Scientist: The target is the bacterial UPF0235 protein TSACC_23221, with this sequence: MSWLRESSQGCVIAVHAAPRASKDAIAGTHGDALKVRLNAPPVDGKANDRLLKFLAEKLGVPSAALSLLRGQSSREKQVLVSGLAAAEIRARLLAE

The starting design is a 78-residue minibinder: DEYDETVEDIVYKWVKKNGSKRARRVFKILHRLFRAEERINMRVDRLKNKKLKNRLDDRLDKVDDRLAERFLKALKLL

Here is the predicted structure of the unmutated complex.
């Protein structure tokens, strides 16, 4: 499992973002990243905000528990999650 | 089954009602291209062959970037 790693500040999710989708969804993987489709315009700030909101909802945590560590202007992003163990994150993001 | 409207869909609806003849033509083409790209993306997401999926996703990312650029340029017609 390559898209999730542990760090001293929490767990880090590697994300491949695909904006301009008609629905927010986890869409499998892309390379070593979790592919996430987002209903957001092609403006970096809006897609980033939508990503964090979507993941927070899926993980059942407040948005404040998530932050964007890398990829402000890139499809390849790294999201820090505070307060959840890796196993919890896997279970909640891979739940059908 | 259920799909939310994208920003591009919302803009196209506005242009259909309020846009110039040129804007309506340009945004109609873009709308069709966005819909075709999304349909292809959804089919690619279901592929079991991960190597093929990754290659097609990379190509679709490039297409998406070009469509995004065309959409932003087209907004100047409004």

Where does it sit?

Colleague: Across target strands carrying His16, His30, Lys35 and Arg37, and loops carrying Arg20, Ser22, Pro41, Pro42 and Arg75. All structures and effects here come from comparing computed models, not from measurements. Each step is judged against the parent sequence, the best design up to then.

Scientist: Is Asn41Met, in the binder's second helix, a favourable replacement?

Colleague: It is predicted to be neutral, so Asn41 stays. Asparagine only grazes target Lys35 and Arg37. Methionine grazes those and target Ala18, adding no firm contact.

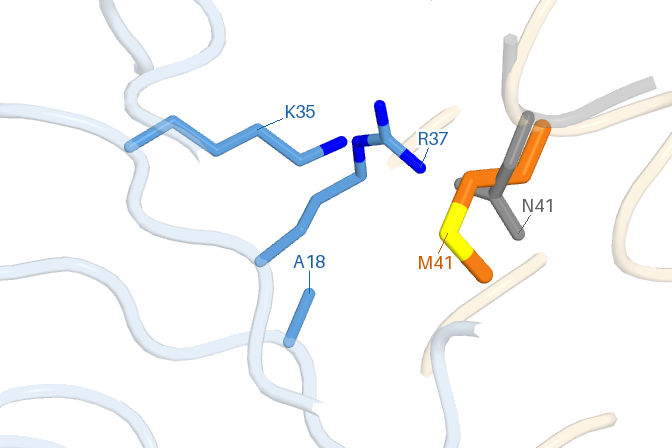
Asn41Met is shown with the old side chain in gray, the new in orange, and target Ala18, Lys35 and Arg37 in blue. Each close-up shows one of several predicted models, with close polar atoms joined by dashes; only those that persist from model to model count as bonds in the text.

Scientist: How does Thr6Gln, in the opening loop, affect recognition?

Colleague: Predicted recognition suffers badly, and Thr6 stays. Threonine rests against target Ser22, whereas the variant cannot be placed reliably. The loop may need a compact side chain here.

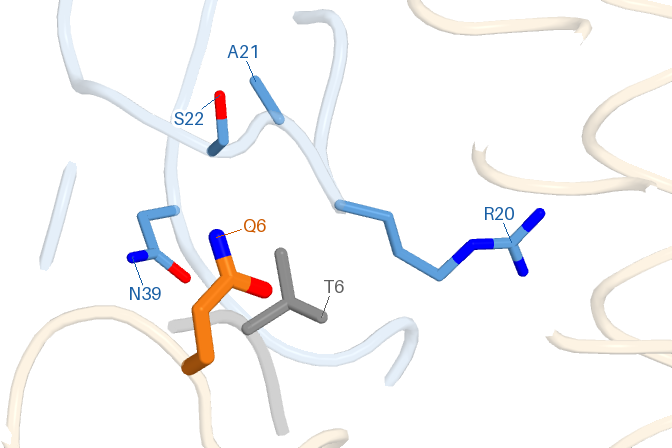
Thr6Gln is laid onto the parent's pose beside target Arg20, Ala21, Ser22 and Asn39.

Scientist: Is Phe34Tyr, in the second helix, bad news for binding?

Colleague: No, predicted binding rises, and Tyr34 joins the parent sequence. Both rings lie against target Arg20. The added hydroxyl can donate a hydrogen bond, but the unchanged contact does not itself explain the gain.

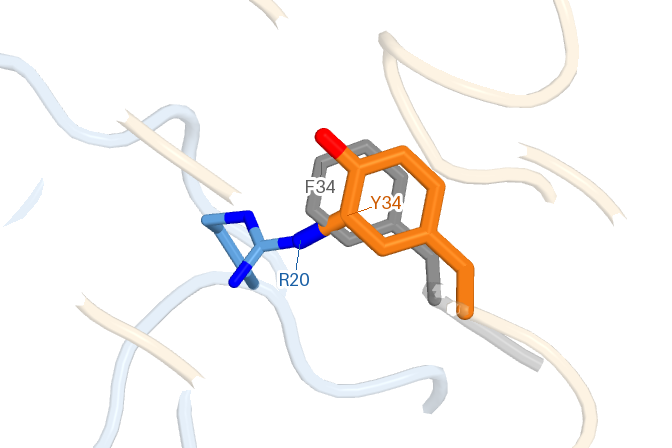
Phe34Tyr is shown with target Arg20.

Scientist: Does a variant combining Glu8Lys, Tyr34Phe, Asp45Glu and Leu67Tyr, across all three helices, bind more poorly than the parent sequence?

Colleague: Yes, far more poorly in the prediction, so none is kept. In the parent, binder Glu8 forms a salt bridge with target Arg20, which binder Tyr34 lies against and Leu67 brushes. Binder Asp45 touches target Ala27 and pairs with Lys35 and Arg37. The variant has no dependable placement. Lysine might repel target Arg20, but no single replacement can be blamed.

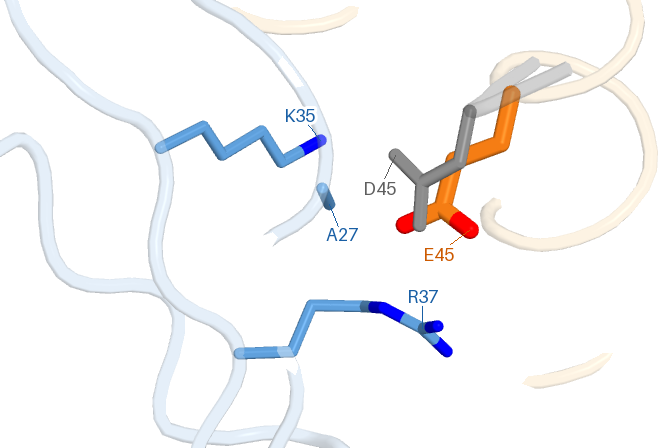
Asp45Glu is shown with target Ala27, Lys35 and Arg37.

Scientist: Is Asn54Asp, in the third helix, favourable?

Colleague: Yes, it is predicted to be favourable and is carried forward. Both residues lean on target His30 and hydrogen-bond to the backbone of target Gly31. Binder Lys50 gains hydrogen bonds to target Thr29 and the Gly31 backbone. The new negative charge may help position that lysine, a helical turn away.

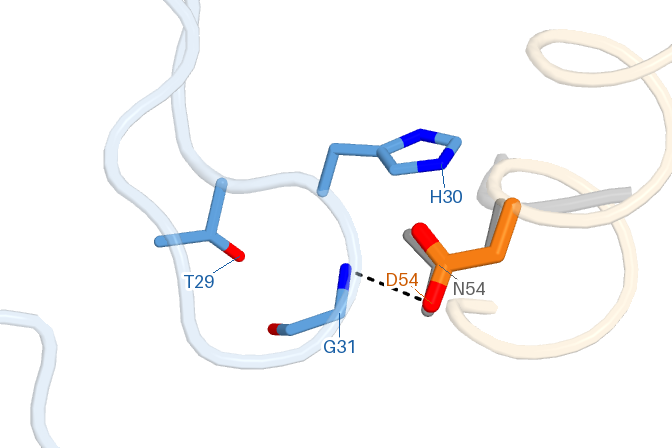
Asn54Asp is shown with target Thr29, His30 and Gly31.

Scientist: What does Glu38Pro, in the second helix, do to recognition?

Colleague: Modelled recognition falls sharply, so Glu38 stays. Glutamate touches target Ala21, hydrogen-bonds to the side chain and backbone of Ser22, and pairs with Arg37. The variant finds no convincing position. Proline cannot supply those polar bonds and probably distorts the helix too.

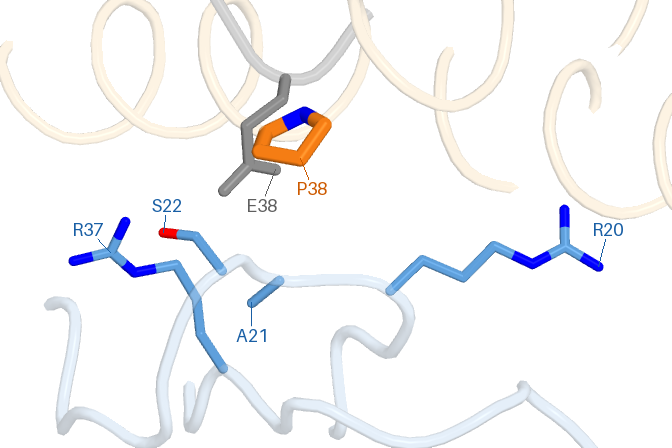
Glu38Pro is shown with target Arg20, Ala21, Ser22 and Arg37.

Scientist: Is Val7Trp, in the first helix, bad news?

Colleague: No, computed binding rises, and Trp7 is kept. Valine contacts target Pro41, while tryptophan covers Pro42 as well, plausibly because its broad aromatic face suits proline rings. Binder Glu2 also gains packing and a salt bridge with target Lys23, and binder Thr6 settles against target Ser22.

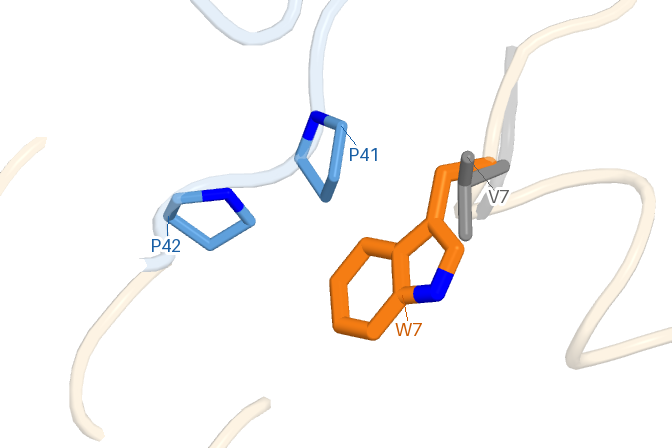
Val7Trp is shown with target Pro41 and Pro42.

Scientist: Does Asn41Asp, together with Lys53Trp, Asp57Gln and Leu67Tyr in the third helix, weaken binding?

Colleague: Yes, predicted binding is far weaker, and the set is dropped. Binder Asp41 gains salt bridges with target Lys35 and Arg37, and binder Tyr67 packs against target Arg20. However, position 53 trades hydrogen bonds to the backbone of target Ala27 and Thr29 for contact with His30. Position 57 trades its salt bridge with target Lys35 for a hydrogen bond and leaves His30. Binder Glu2 releases target Lys23, and binder Tyr34 loses a hydrogen bond to the backbone of target Arg20. These losses may outweigh the gains, though the replacements cannot be separated.

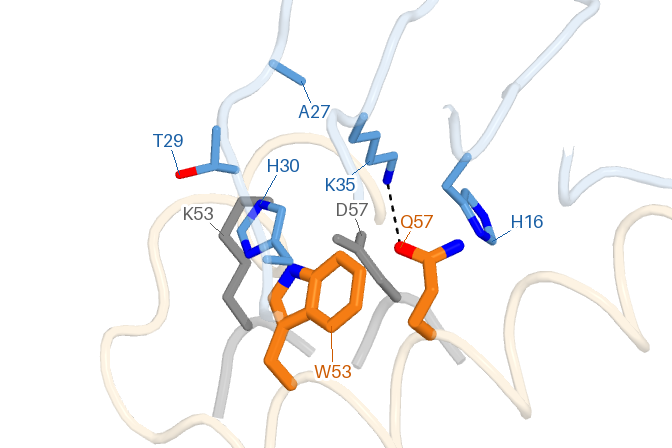
Lys53Trp and Asp57Gln are shown with target His16, Ala27, Thr29, His30 and Lys35.

Scientist: Is Glu5Asp, in the opening loop, favourable?

Colleague: No, it is predicted to be unfavourable, so Glu5 stays. Either residue hydrogen-bonds through its backbone to target Asn39. Binder Glu2 loses its hold on target Lys23, so the shorter side chain may act indirectly by shifting the loop.

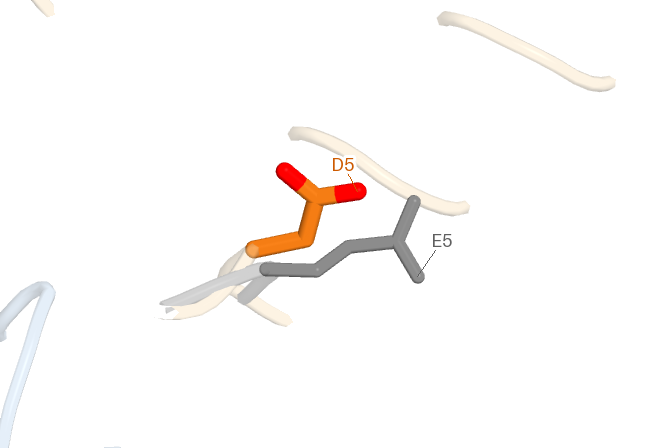
Glu5Asp is shown with no target residue close enough to draw.

Scientist: How does Glu8Met, in the first helix, affect recognition?

Colleague: Predicted recognition is essentially the same, and Glu8 stays. Methionine gives up packing and a salt bridge with target Arg20 and merely skims Ala21. Binder Glu2 and Tyr34 lose contacts too. Perhaps in compensation, binder Trp7 engages target Asn39 and Ala40, and binder Phe71 meets target Pro42.

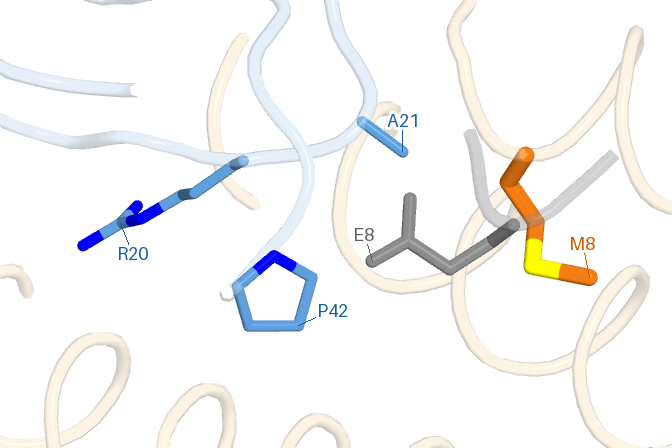
Glu8Met is shown with target Arg20, Ala21 and Pro42.

Scientist: Is Leu72Gly, in the third helix, bad news?

Colleague: Yes, modelled binding suffers greatly, so Leu72 stays. Leucine rests against target Pro42, while glycine makes no lasting contact. Binder Asp57 gains packing with target Lys35, but binder Glu37 loses its salt bridge with target Arg20. Glycine removes a hydrophobic surface and may also loosen the helix.

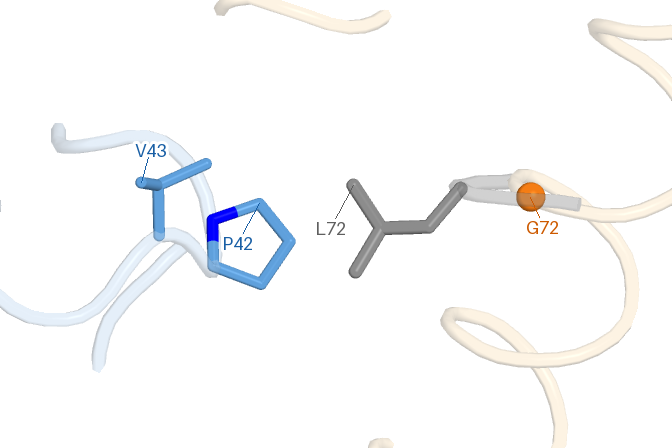
Leu72Gly is shown with target Pro42 and Val43.

Scientist: Does combining Glu8Tyr, Asn41Asp, Met42Asn and Lys50Gln, spread over the three helices, give poorer binding?

Colleague: No, predicted binding is stronger, and all four enter the parent sequence. Binder Tyr8 leaves target Arg20 for Ser22. Binder positions 41 and 42 previously only brushed the target. Now Asp41 forms salt bridges with target Lys35 and Arg37, and Asn42 hydrogen-bonds to that arginine. Binder Gln50 bonds to the backbone of target Thr29, replacing lysine's bonds to Thr29 and Gly31. Binder Trp7 gains hydrogen bonds with target Arg20 and Asn39, while binder Glu2 and Tyr34 lose contacts. Better pairing around target Arg37 may help, but the credit belongs to the set.

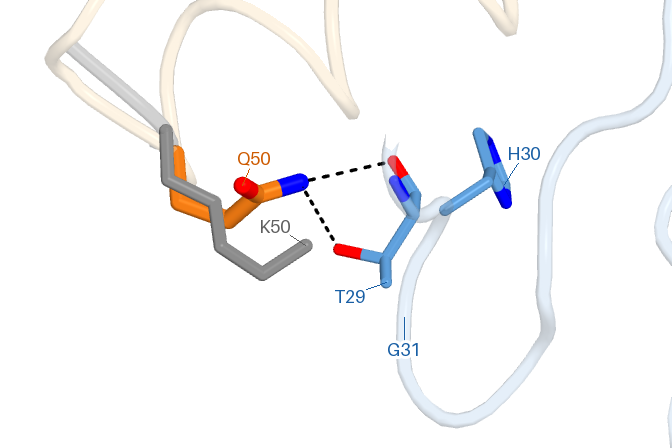
Lys50Gln is shown with target Thr29, His30 and Gly31.

Scientist: On this parent sequence, is the loop replacement Glu5Asp favourable?

Colleague: It is predicted to be neutral, and Glu5 stays. Its backbone bond to target Asn39 persists. This parent already lacks the link from binder Glu2 to target Lys23, which may be why the earlier penalty disappears.

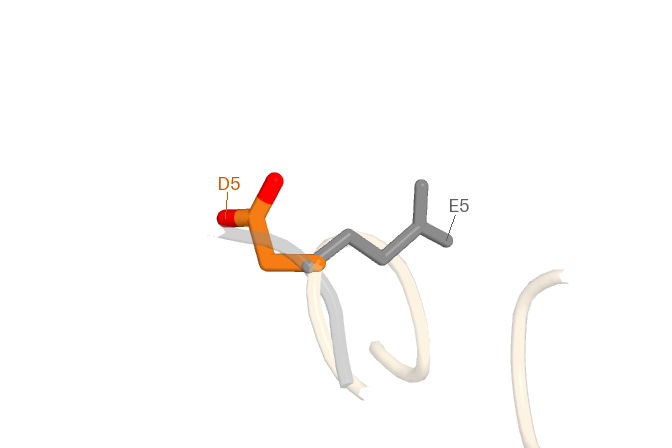
Glu5Asp is shown with no target residue near enough to draw.

Scientist: What does Asp41Glu, in the second helix, do to recognition?

Colleague: Computed recognition hardly changes, so Asp41 stays. Glutamate keeps the salt bridge with target Lys35 but loses Arg37, while binder Lys53 gains a hydrogen bond to the backbone of target Ala27. These changes may cancel out.

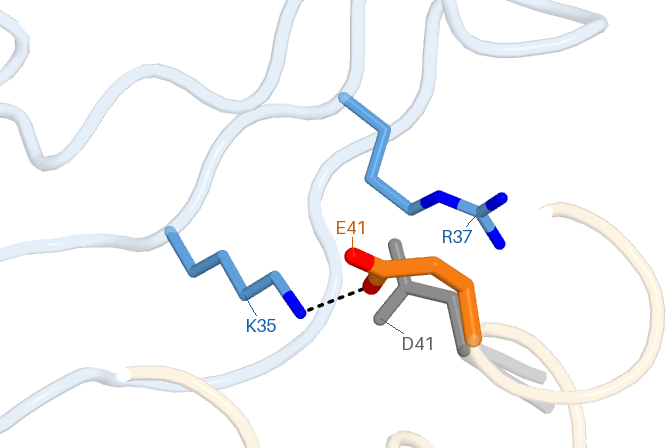
Asp41Glu is shown with target Lys35 and Arg37.

Scientist: Is Glu38Leu, in the same helix, bad news?

Colleague: Yes, predicted binding suffers, and Glu38 stays. Leucine makes only glancing contacts, losing the hydrogen bonds to target Ser22 and the salt bridge with Arg37. Binder Tyr3 and Asp4 pick up that serine, but binder Trp7 loses its bonds to target Arg20 and Asn39. Since leucine suits helices, this step suggests that glutamate's carboxylate itself matters.

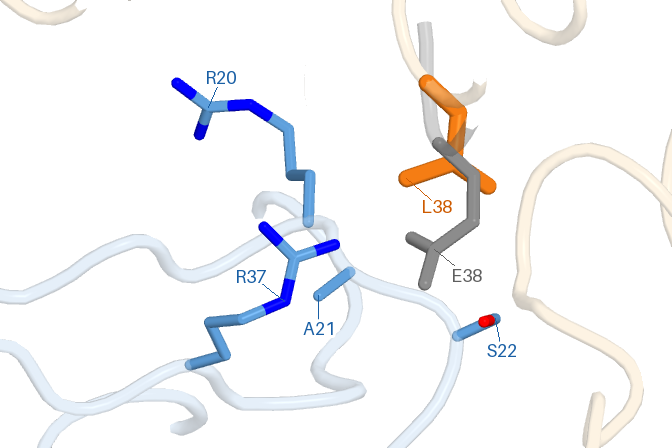
Glu38Leu is shown with target Arg20, Ala21, Ser22 and Arg37.

Scientist: Does Asp45Gln, further along that helix, weaken binding?

Colleague: Yes, binding is expected to weaken, so Asp45 stays. Glutamine touches target Ala27 and hydrogen-bonds to its backbone, but forfeits the salt bridges with target Lys35 and Arg37. Binder Tyr8, Asp41 and Lys53 also lose contacts. A neutral amide seems a poor substitute for an acid beside these positive charges.

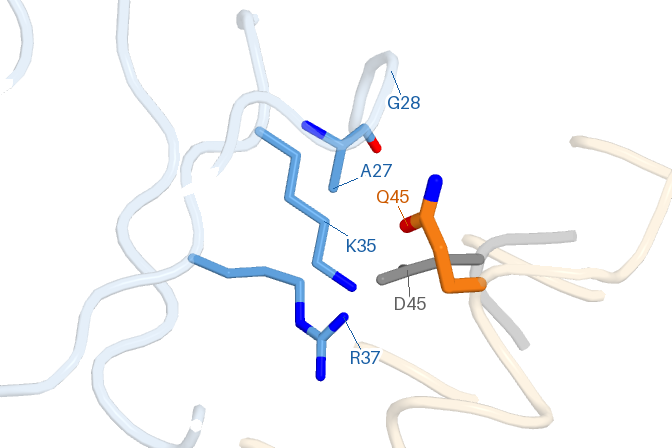
Asp45Gln is shown with target Ala27, Gly28, Lys35 and Arg37.

Scientist: Is Asp61Trp, in the third helix, favourable?

Colleague: No, it is predicted to be strongly unfavourable, and Asp61 stays. Aspartate hydrogen-bonds to target His16 and holds target Arg75 through a salt bridge and a backbone hydrogen bond. Tryptophan lies against target Ala18, Pro19 and Arg75 without those bonds. Binder Asp57 picks up target His16 and His30, but neither that nor the added bulk appears to compensate.

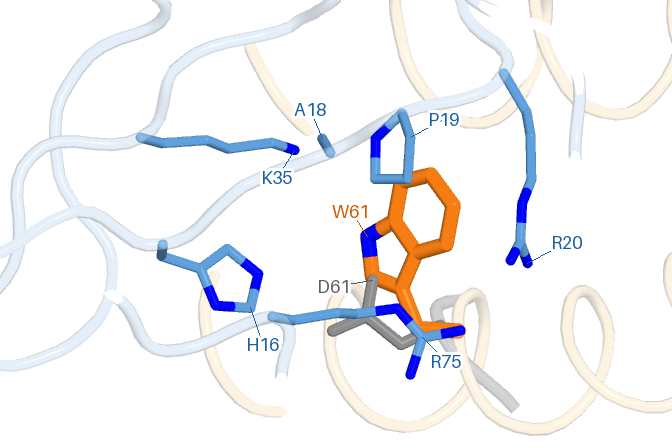
Asp61Trp is shown with target His16, Ala18, Pro19, Arg20, Lys35 and Arg75.

Scientist: Which design is best overall?

Colleague: The one carrying Val7Trp, Glu8Tyr, Phe34Tyr, Asn41Asp, Met42Asn, Lys50Gln and Asn54Asp. It is predicted to bind far better than the start, with a confidently modelled interface. Its sequence is: DEYDETWYDIVYKWVKKNGSKRARRVFKILHRLYRAEERIDNRVDRLKNQKLKDRLDDRLDKVDDRLAERFLKALKLL

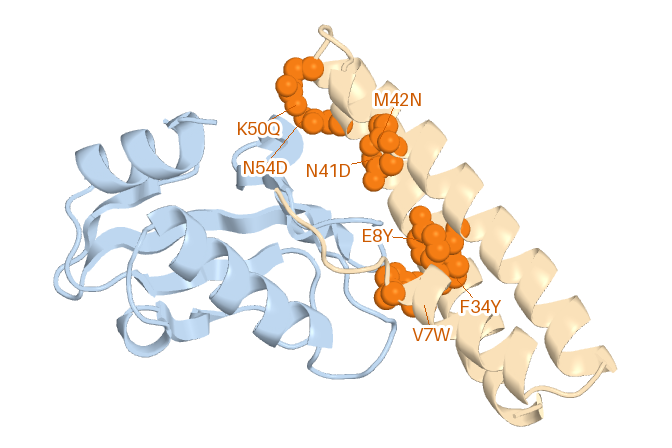
The final complex shows the target in pale blue, the binder in pale orange, and side chains that differ from the start as orange spheres.

Scientist: What does this target want from a binder?

Colleague: The predictions favour acids facing its positive charges. In the second helix, binder Glu38 serves target Ser22 and Arg37, and binder Asp45 serves target Lys35 and Arg37, with either acid acceptable at position 41. In the third, binder Asp61 holds target His16 and Arg75, supported by binder Asp64 and Asp65, while binder Asp54 and Asp57 sit by target His30.

They also favour hydrophobic contact at target Pro41 and Pro42, with tryptophan at binder position 7 and leucine retained at 72. Tyrosine is preferred at 34, beside target Arg20, and threonine at 6, beside target Ser22. Binder position 8 need not be acidic.

They argue against proline or leucine at 38, glutamine at 6 or 45, tryptophan at 61 and glycine at 72. Added bulk is favoured over the target's prolines, but not where it displaces an acid from a network of salt bridges and hydrogen bonds.